# Designing a minibinder against a DUF6985 domain-containing protein

Our target was a DUF6985 domain-containing protein from Bacilli.

Target sequence, possibly a single domain of the protein: MKKSRSETIRIEDFEMDGDLLEGEILLDEWNAFFNCESSICLSILLEEDTILEELLPEHLNGYNYILHNQTKMLHAILNELLKQYPKMQLQYGYDEEEKKEYMPDVSHIRNFSSLLSPLTMYILDVSKDGSPYFGCIFSCKWDDEHAFGAMLYKDRVVEIGGADTAFLSWIAQNDLDKCIQYENTNQKGWDEK

Starting binder sequence: MTEEELKEFFEENKDDLYRLAARLRRRYNITSVSLSSSDDDYPLRVGINSDGKPSSVIIHMLPDSLEVEFDSDESRKVGKLFVLYIKLLYRLRR

Co-folded model of the target and the binder:
Amino acid sequence: MKKSRSETIRIEDFEMDGDLLEGEILLDEWNAFFNCESSICLSILLEEDTILEELLPEHLNGYNYILHNQTKMLHAILNELLKQYPKMQLQYGYDEEEKKEYMPDVSHIRNFSSLLSPLTMYILDVSKDGSPYFGCIFSCKWDDEHAFGAMLYKDRVVEIGGADTAFLSWIAQNDLDKCIQYENTNQKGWDEK
Amino acid sequence: MTEEELKEFFEENKDDLYRLAARLRRRYNITSVSLSSSDDDYPLRVGINSDGKPSSVIIHMLPDSLEVEFDSDESRKVGKLFVLYIKLLYRLRR
């Protein structure tokens, strides 16, 4: 099956900064959700001592996945946030006036559109089956120091937390290792009988 | 950013940098963390024990740049994580 693309990124669209490629990504579906019209930062994490003349296949796979699965990714993040949000409200401990302003009750993911703003997308240096892990950072009304971050593989949320959750590659590596162990355990279970 | 903006950034965010170091400690065996200031440079120095060998990275926060000195692959990787976090903190200042 062939897939037609309307736009292709190239390494020249990025600025090299140490072990990072820094660029932008325009997410029209996220913009519609948050009522904004701007690109967000896109940072591609490189392995140490990497010298690139072209983007790697996993970089292109990641960029294209994000572009074509924007709503799936956003809904996955927001549904996980919705699930954890009441516990987070208790942890932040705002009084009743502050809560109404900074961390009001939320009953549907749509309600987050006024509480979050997307800032940065990361394509991480950990991949599974040619597809990289992603990190997403949002500014949020309830925590201007630590923001809100999510780690994803495709449209599956691995972890949410503060902004550092979005770029700590060991979170992605641990998830990958668990996937490998699950596969080995299922195989080993059969063999041990 | 200006020298005054960098000084303000340093004073407002140094605890967050120590907090990231604490979160990384188990994974990377961080043995020391220090922040200092000298004129217009705010170096963050991170010491690491990698398989029994000491290693270090220095991240220089300067008005016009973010410069990294490392002496191993492990310290370079740790430095990259701090660079990402510092750049994020810059963006959050608006």

All the structures and binding effects that follow were computed, and none was measured.

## 1. R23M and R76I

We began with R23M and R76I, a pair predicted to weaken binding severely. Arg23, on the binder's first helix, had formed a salt bridge with the target's Asp164, while Arg76, on the second helix, had paired with the target's Asp19 and Asp49. With both made hydrophobic, the binder could no longer be placed reliably. These acidic patches probably favored positive partners, though we couldn't tell which arginine mattered more. The starting design remained the parent sequence, the best so far and the base for the next mutations.

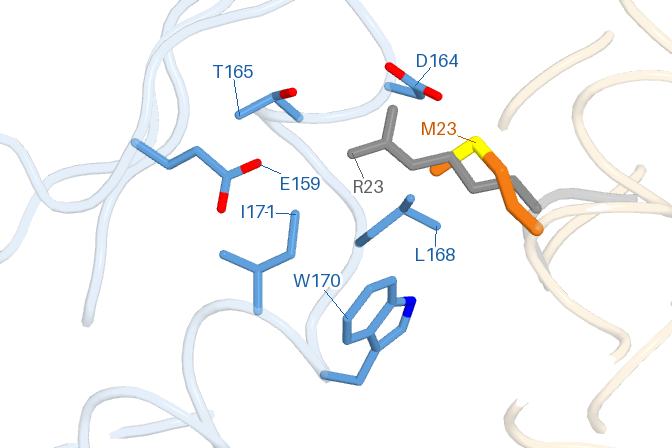
R23M near the target's Asp164, Leu168 and Trp170, with the old side chain in gray, the new one in orange and target residues in blue. Dashes in these pictures mark polar contacts in a single prediction; some don't hold up in repeat predictions, and the text doesn't count them.

## 2. K77R and L84M

K77R and L84M, both on the second helix, were together predicted to be neutral. Lys77 had rested against the target's Glu48, and arginine made that contact a salt bridge. Met84 lay where leucine had, on the target's Leu20, Leu45, Tyr122 and Phe167, suggesting that this hydrophobic patch accepted another nonpolar side chain of similar size. Neither mutation was kept.

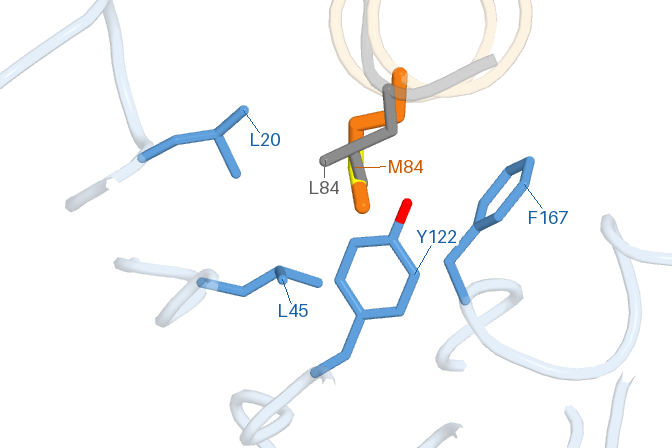
L84M beside the target's Leu20, Leu45, Tyr122 and Phe167.

## 3. R76Q and K80Y

R76Q with K80Y gave a predicted loss. The binder's Lys80 had made salt bridges to the target's Glu48 and Asp125 and a hydrogen bond to the backbone of its Leu46. Glutamine and tyrosine could offer hydrogen bonds but no positive charge, a likely handicap among so many carboxylates. The new binding geometry was uncertain, and the parent sequence stood.

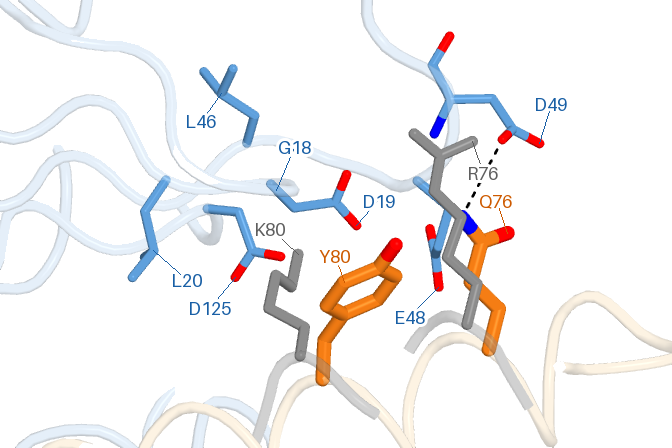
R76Q and K80Y with the target's Asp19, Leu46, Glu48, Asp49 and Asp125.

## 4. D73S

With D73S alone, the modelled interaction got stronger. Asp73, on the second helix, had held its negative charge close to the target's Asp49. Serine removed that charge and hydrogen-bonded to the target's Glu48, and either effect could have helped. Farther along the helix, Lys87 gained contact with the target's Leu20. D73S entered the parent sequence.

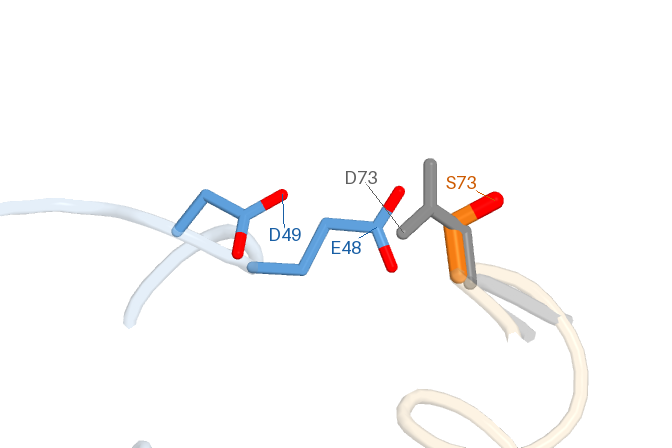
D73S next to the target's Glu48 and Asp49.

## 5. I59V and L84A

I59V and L84A were predicted to destabilize the complex greatly, and were dropped. Ile59, on the binder's third strand, had made no lasting target contact, whereas Leu84 had covered the hydrophobic patch. Alanine was plausibly too short to do the same, but no dependable arrangement emerged, and valine might also have disturbed the binder's fold.

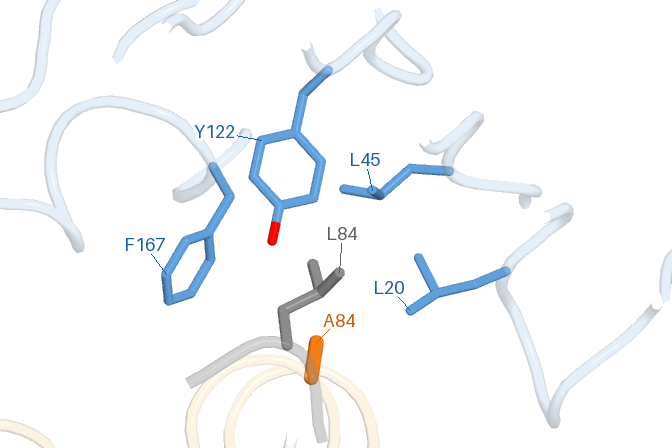
L84A facing the target's Leu20, Leu45, Tyr122 and Phe167.

## 6. R19E and L20F

On the first helix, R19E and L20F produced a large predicted gain. The binder's Leu20 had only grazed the target's Asp164 and Leu168, but phenylalanine settled against both and reached its Phe167. Arg19 had hydrogen-bonded to the target's His146, which glutamate hardly touched, and the binder's Arg76 stopped packing against the target's Asp49. The broad aromatic ring seemed the likelier source of the gain, although the mutations were never separated. Both were carried forward.

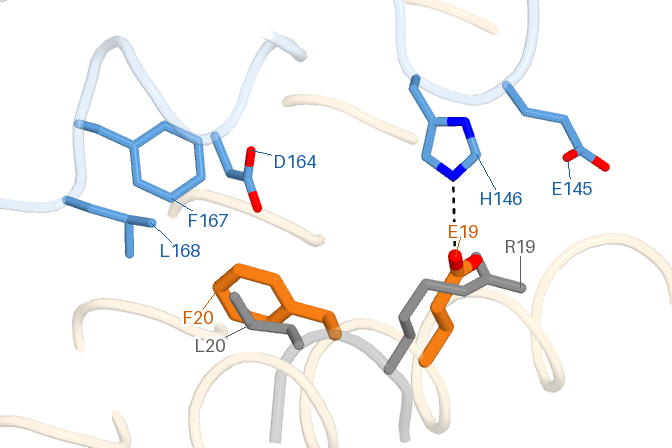
R19E and L20F with the target's Glu145, His146, Asp164, Phe167 and Leu168.

## 7. L81K and L92M

L81K with L92M, on the second helix, was predicted to be strongly deleterious. Lys81 kept leucine's contact with the target's Leu168. Met92 stayed on the target's Ala147 but exchanged Leu119 for Glu145. Elsewhere, the binder's Lys80 shifted from the target's Leu20 to Leu45, and Arg76 regained its packing with the target's Asp49. These modest rearrangements didn't explain so large a loss. We kept the parent sequence.

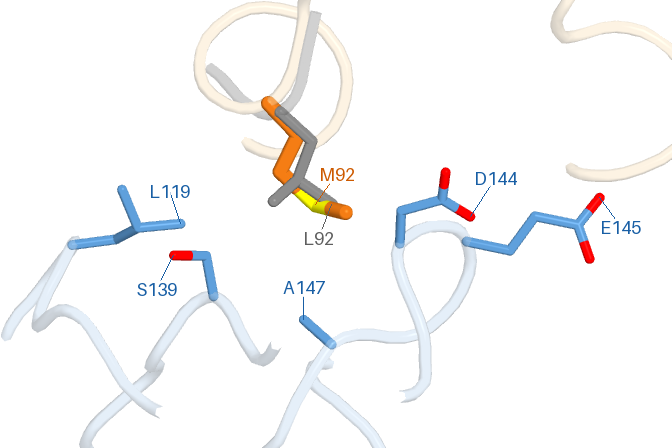
L92M among the target's Leu119, Glu145 and Ala147.

## 8. R27H and K80R

R27H and K80R were predicted to strengthen binding, and both joined the parent sequence. His27, on the first helix, lay against the target's Trp170 as arginine had. Arg80 preserved lysine's links to the target's Asp125, Leu20 and Leu46 backbone, and added a salt bridge to Asp19 and packing against Leu45. Its wide guanidinium group may have been better at spanning several partners, though we couldn't divide the credit. Meanwhile, the binder's Leu81 reached the target's Phe167, and Lys77 lost contact with the target's Glu48.

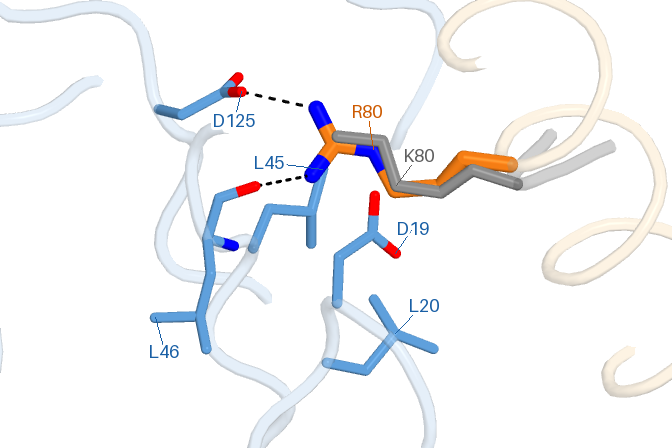
K80R with the target's Asp19, Leu20, Leu45, Leu46 and Asp125.

## 9. H27V and L84A

With H27V and L84A, the modelled interaction became much weaker, and the pair was discarded. His27 had leaned on the target's Trp170 and Leu84 on the hydrophobic patch, so the smaller side chains probably cost packing on both helices. The resulting complex was too uncertain for us to check.

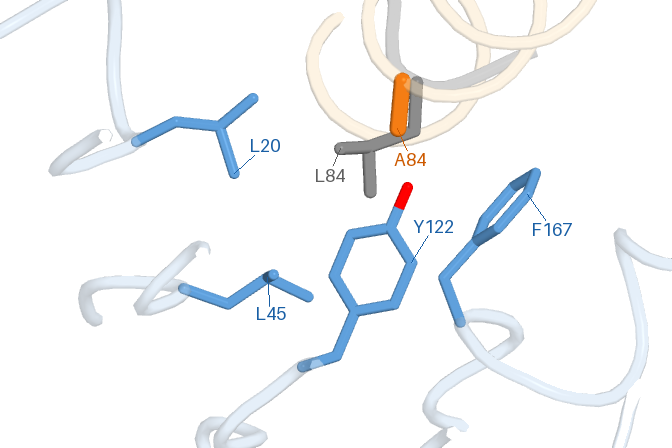
L84A opposite the target's Leu20, Leu45, Tyr122 and Phe167.

## 10. L84N

L84N by itself brought a large predicted loss and was not retained. Leucine had nestled against the target's Leu20, Leu45, Tyr122 and Phe167, whereas the shorter, polar asparagine left no trustworthy binding mode. Here we could assign the effect to one position: this parent sequence apparently depended on nonpolar packing there.

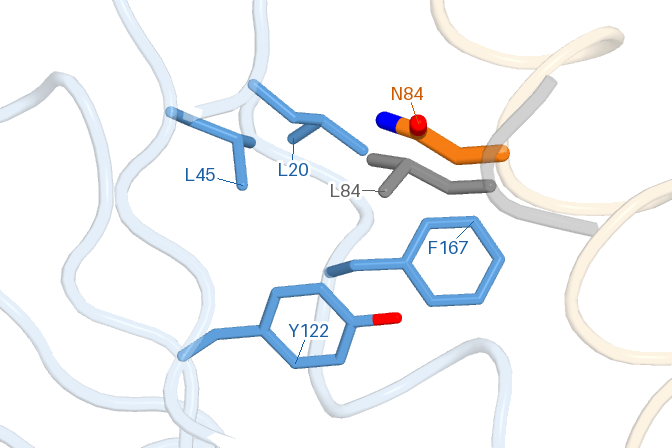
L84N beside the target's Leu20, Leu45, Tyr122 and Phe167.

## 11. H27F

H27F was predicted to weaken binding. Phenylalanine still met the target's Trp170, but the binder's Leu24 lost its own contact with that tryptophan, and Leu81 came away from the target's Phe167. The bulkier ring may have nudged the surrounding interface out of place. Histidine stayed.

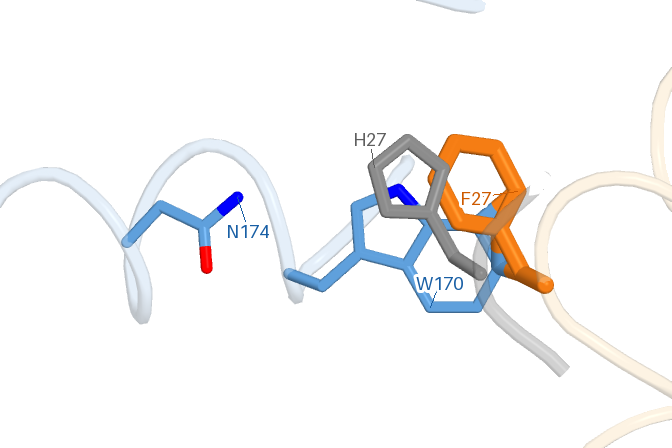
H27F near the target's Trp170 and Asn174.

## 12. D16S, L81D and L88F

D16S, L81D and L88F together were predicted to stabilize the complex, giving us a new parent sequence. On the first helix, Ser16 removed a negative charge beside the target's Glu145. On the second, Phe88 kept leucine's contacts with the target's Ile137 and Ala163 and extended to Leu119 and Ala147, while Asp81 held the target's Leu168 but lost Phe167.

The binder's Arg80 also gained a hydrogen bond to the target's Ser169, and Arg91 a salt bridge to the target's Glu22. Its Phe20 and Leu92 gave up packing against the target's Leu168 and Ala147, respectively. Less repulsion and fuller packing at position 88 were plausible explanations, but Asp81 might have helped, hurt or done nothing.

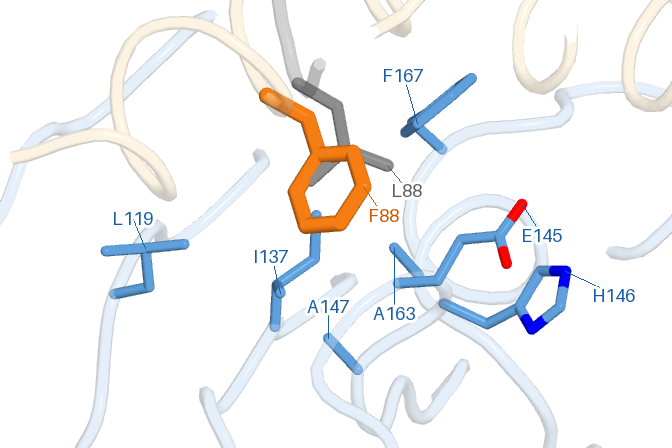
L88F among the target's Leu119, Ile137, Ala147 and Ala163.

## 13. D39E and L84N

D39E with L84N left predicted binding essentially unchanged. Binder position 39, in a loop, had no stable target contact before or after. Asn84 retained the target's Leu20 and Phe167 but lost Leu45 and Tyr122. The binder's Lys87 gained a salt bridge to the target's Glu22, while Arg91 lost its hydrogen bond to the target's Thr120.

Recall how costly L84N had looked in design 10. Perhaps the mutations adopted since then made the interface less dependent on leucine, although a contribution from D39E couldn't be excluded. The parent sequence was retained.

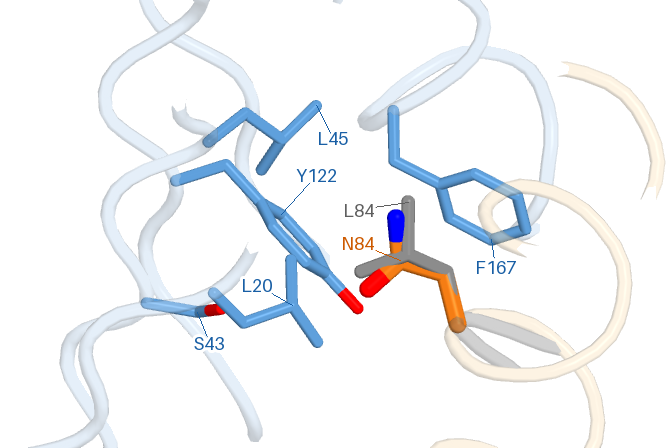
L84N with the target's Leu20, Ser43, Leu45, Tyr122 and Phe167.

## 14. L92M

On its own, L92M was predicted to be neutral. Near the binder's C-terminus, Leu92 had only brushed the target, whereas methionine lay against the target's Leu119, Ser139, Asp144 and Ala147. The added contact brought no computed advantage, so leucine stayed. This cast suspicion on L81K in design 7, although the parent sequence had changed in between.

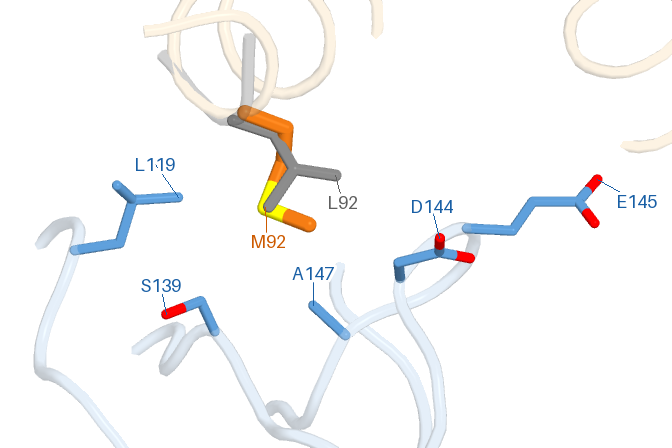
L92M beside the target's Leu119, Ser139, Asp144 and Ala147.

## 15. E69I and L89K

A steep predicted loss followed E69I and L89K, and neither was kept. Glu69, on the fourth strand, and Leu89, on the second helix, had not consistently touched the target, yet the mutated binder found no convincing placement. Direct contacts offered no explanation, but the binder's own structure might have suffered.

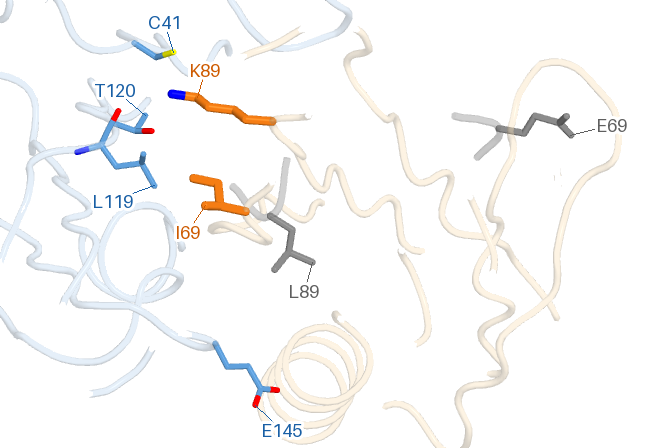
E69I and L89K, overlaid on the parent sequence's pose, with the target's Cys41, Leu119, Thr120 and Glu145.

## 16. S38D and L89K

S38D with L89K was predicted to be highly deleterious, so the parent sequence stood. Ser38, in a binder loop, had made no persistent target contact, and the new complex was poorly defined. The mutation shared with design 15 was L89K, so a charge there may have disrupted hydrophobic packing within the binder, though it was never tested alone.

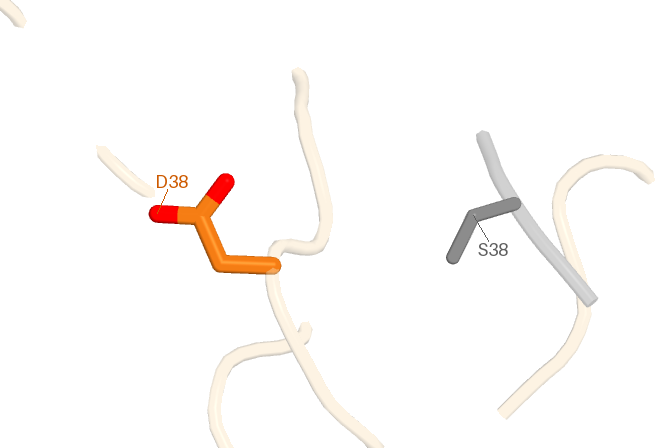
S38D, overlaid on the parent sequence's pose, with no target residue near enough to show.

## 17. F70Y and F82M

F70Y and F82M made no appreciable difference to the modelled interaction. Neither position 70, on the fourth strand, nor position 82, on the second helix, engaged the target steadily before or after. The binder apparently tolerated these fairly conservative mutations, which were not adopted.

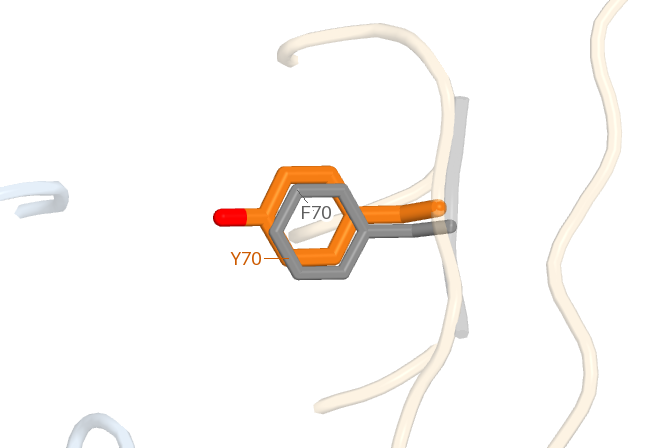
F70Y, with no target residue close enough to appear.

## What this target wanted from a binder

The best sequence overall was design 12, a large predicted gain over the start. It carried D16S, R19E, L20F, R27H, D73S, K80R, L81D and L88F.

Final binder sequence: MTEEELKEFFEENKDSLYEFAARLRRHYNITSVSLSSSDDDYPLRVGINSDGKPSSVIIHMLPDSLEVEFDSSESRKVGRDFVLYIKFLYRLRR

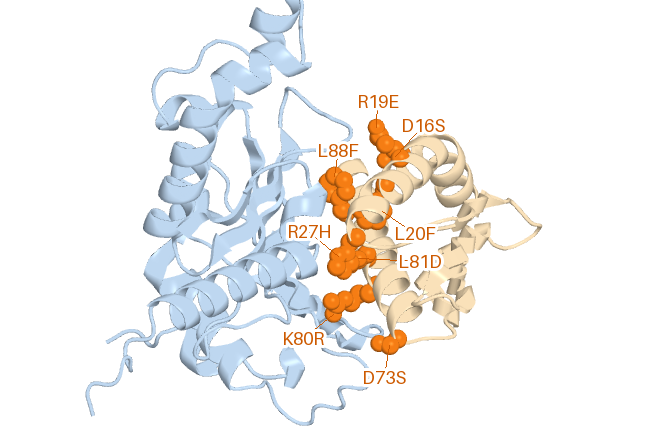
The final complex, with the target in pale blue, the binder in pale orange and side chains that differ from the start as orange spheres.

So what did the predictions favor? First came substantial hydrophobic side chains on both binder helices. Leu84 covered the target's Leu20, Leu45, Tyr122 and Phe167, with methionine an apparent alternative. Phe88 reached across the target's Leu119, Ile137, Ala147 and Ala163, while Phe20 and Tyr85 met the target's Phe167. The binder's Leu24, His27 and Tyr28 gathered around the target's Trp170, with histidine preferred to phenylalanine at 27.

Around that packing, the predictions favored positive charge facing the target's carboxylates. Naming the binder first, Arg23 paired with Asp164, Arg76 with Asp19 and Asp49, Arg80 with Asp125, Lys87 with Asp17, and Arg91 with Glu22. At binder position 73, small, neutral serine did better than aspartate, and the same may have held at 16. Charge matching wasn't absolute, since the binder's Glu19 ended up near the target's Glu145 while hydrogen-bonding to its His146.

The predictions disfavored designs that removed positive charge at binder position 76 along with 23 or 80, or that put lysine at 81 or 89 or alanine at 84, though all of that evidence came from paired mutations. Asparagine at 84 was tolerated in one background and very costly in another, which left a sizeable nonpolar side chain as the safer predicted choice.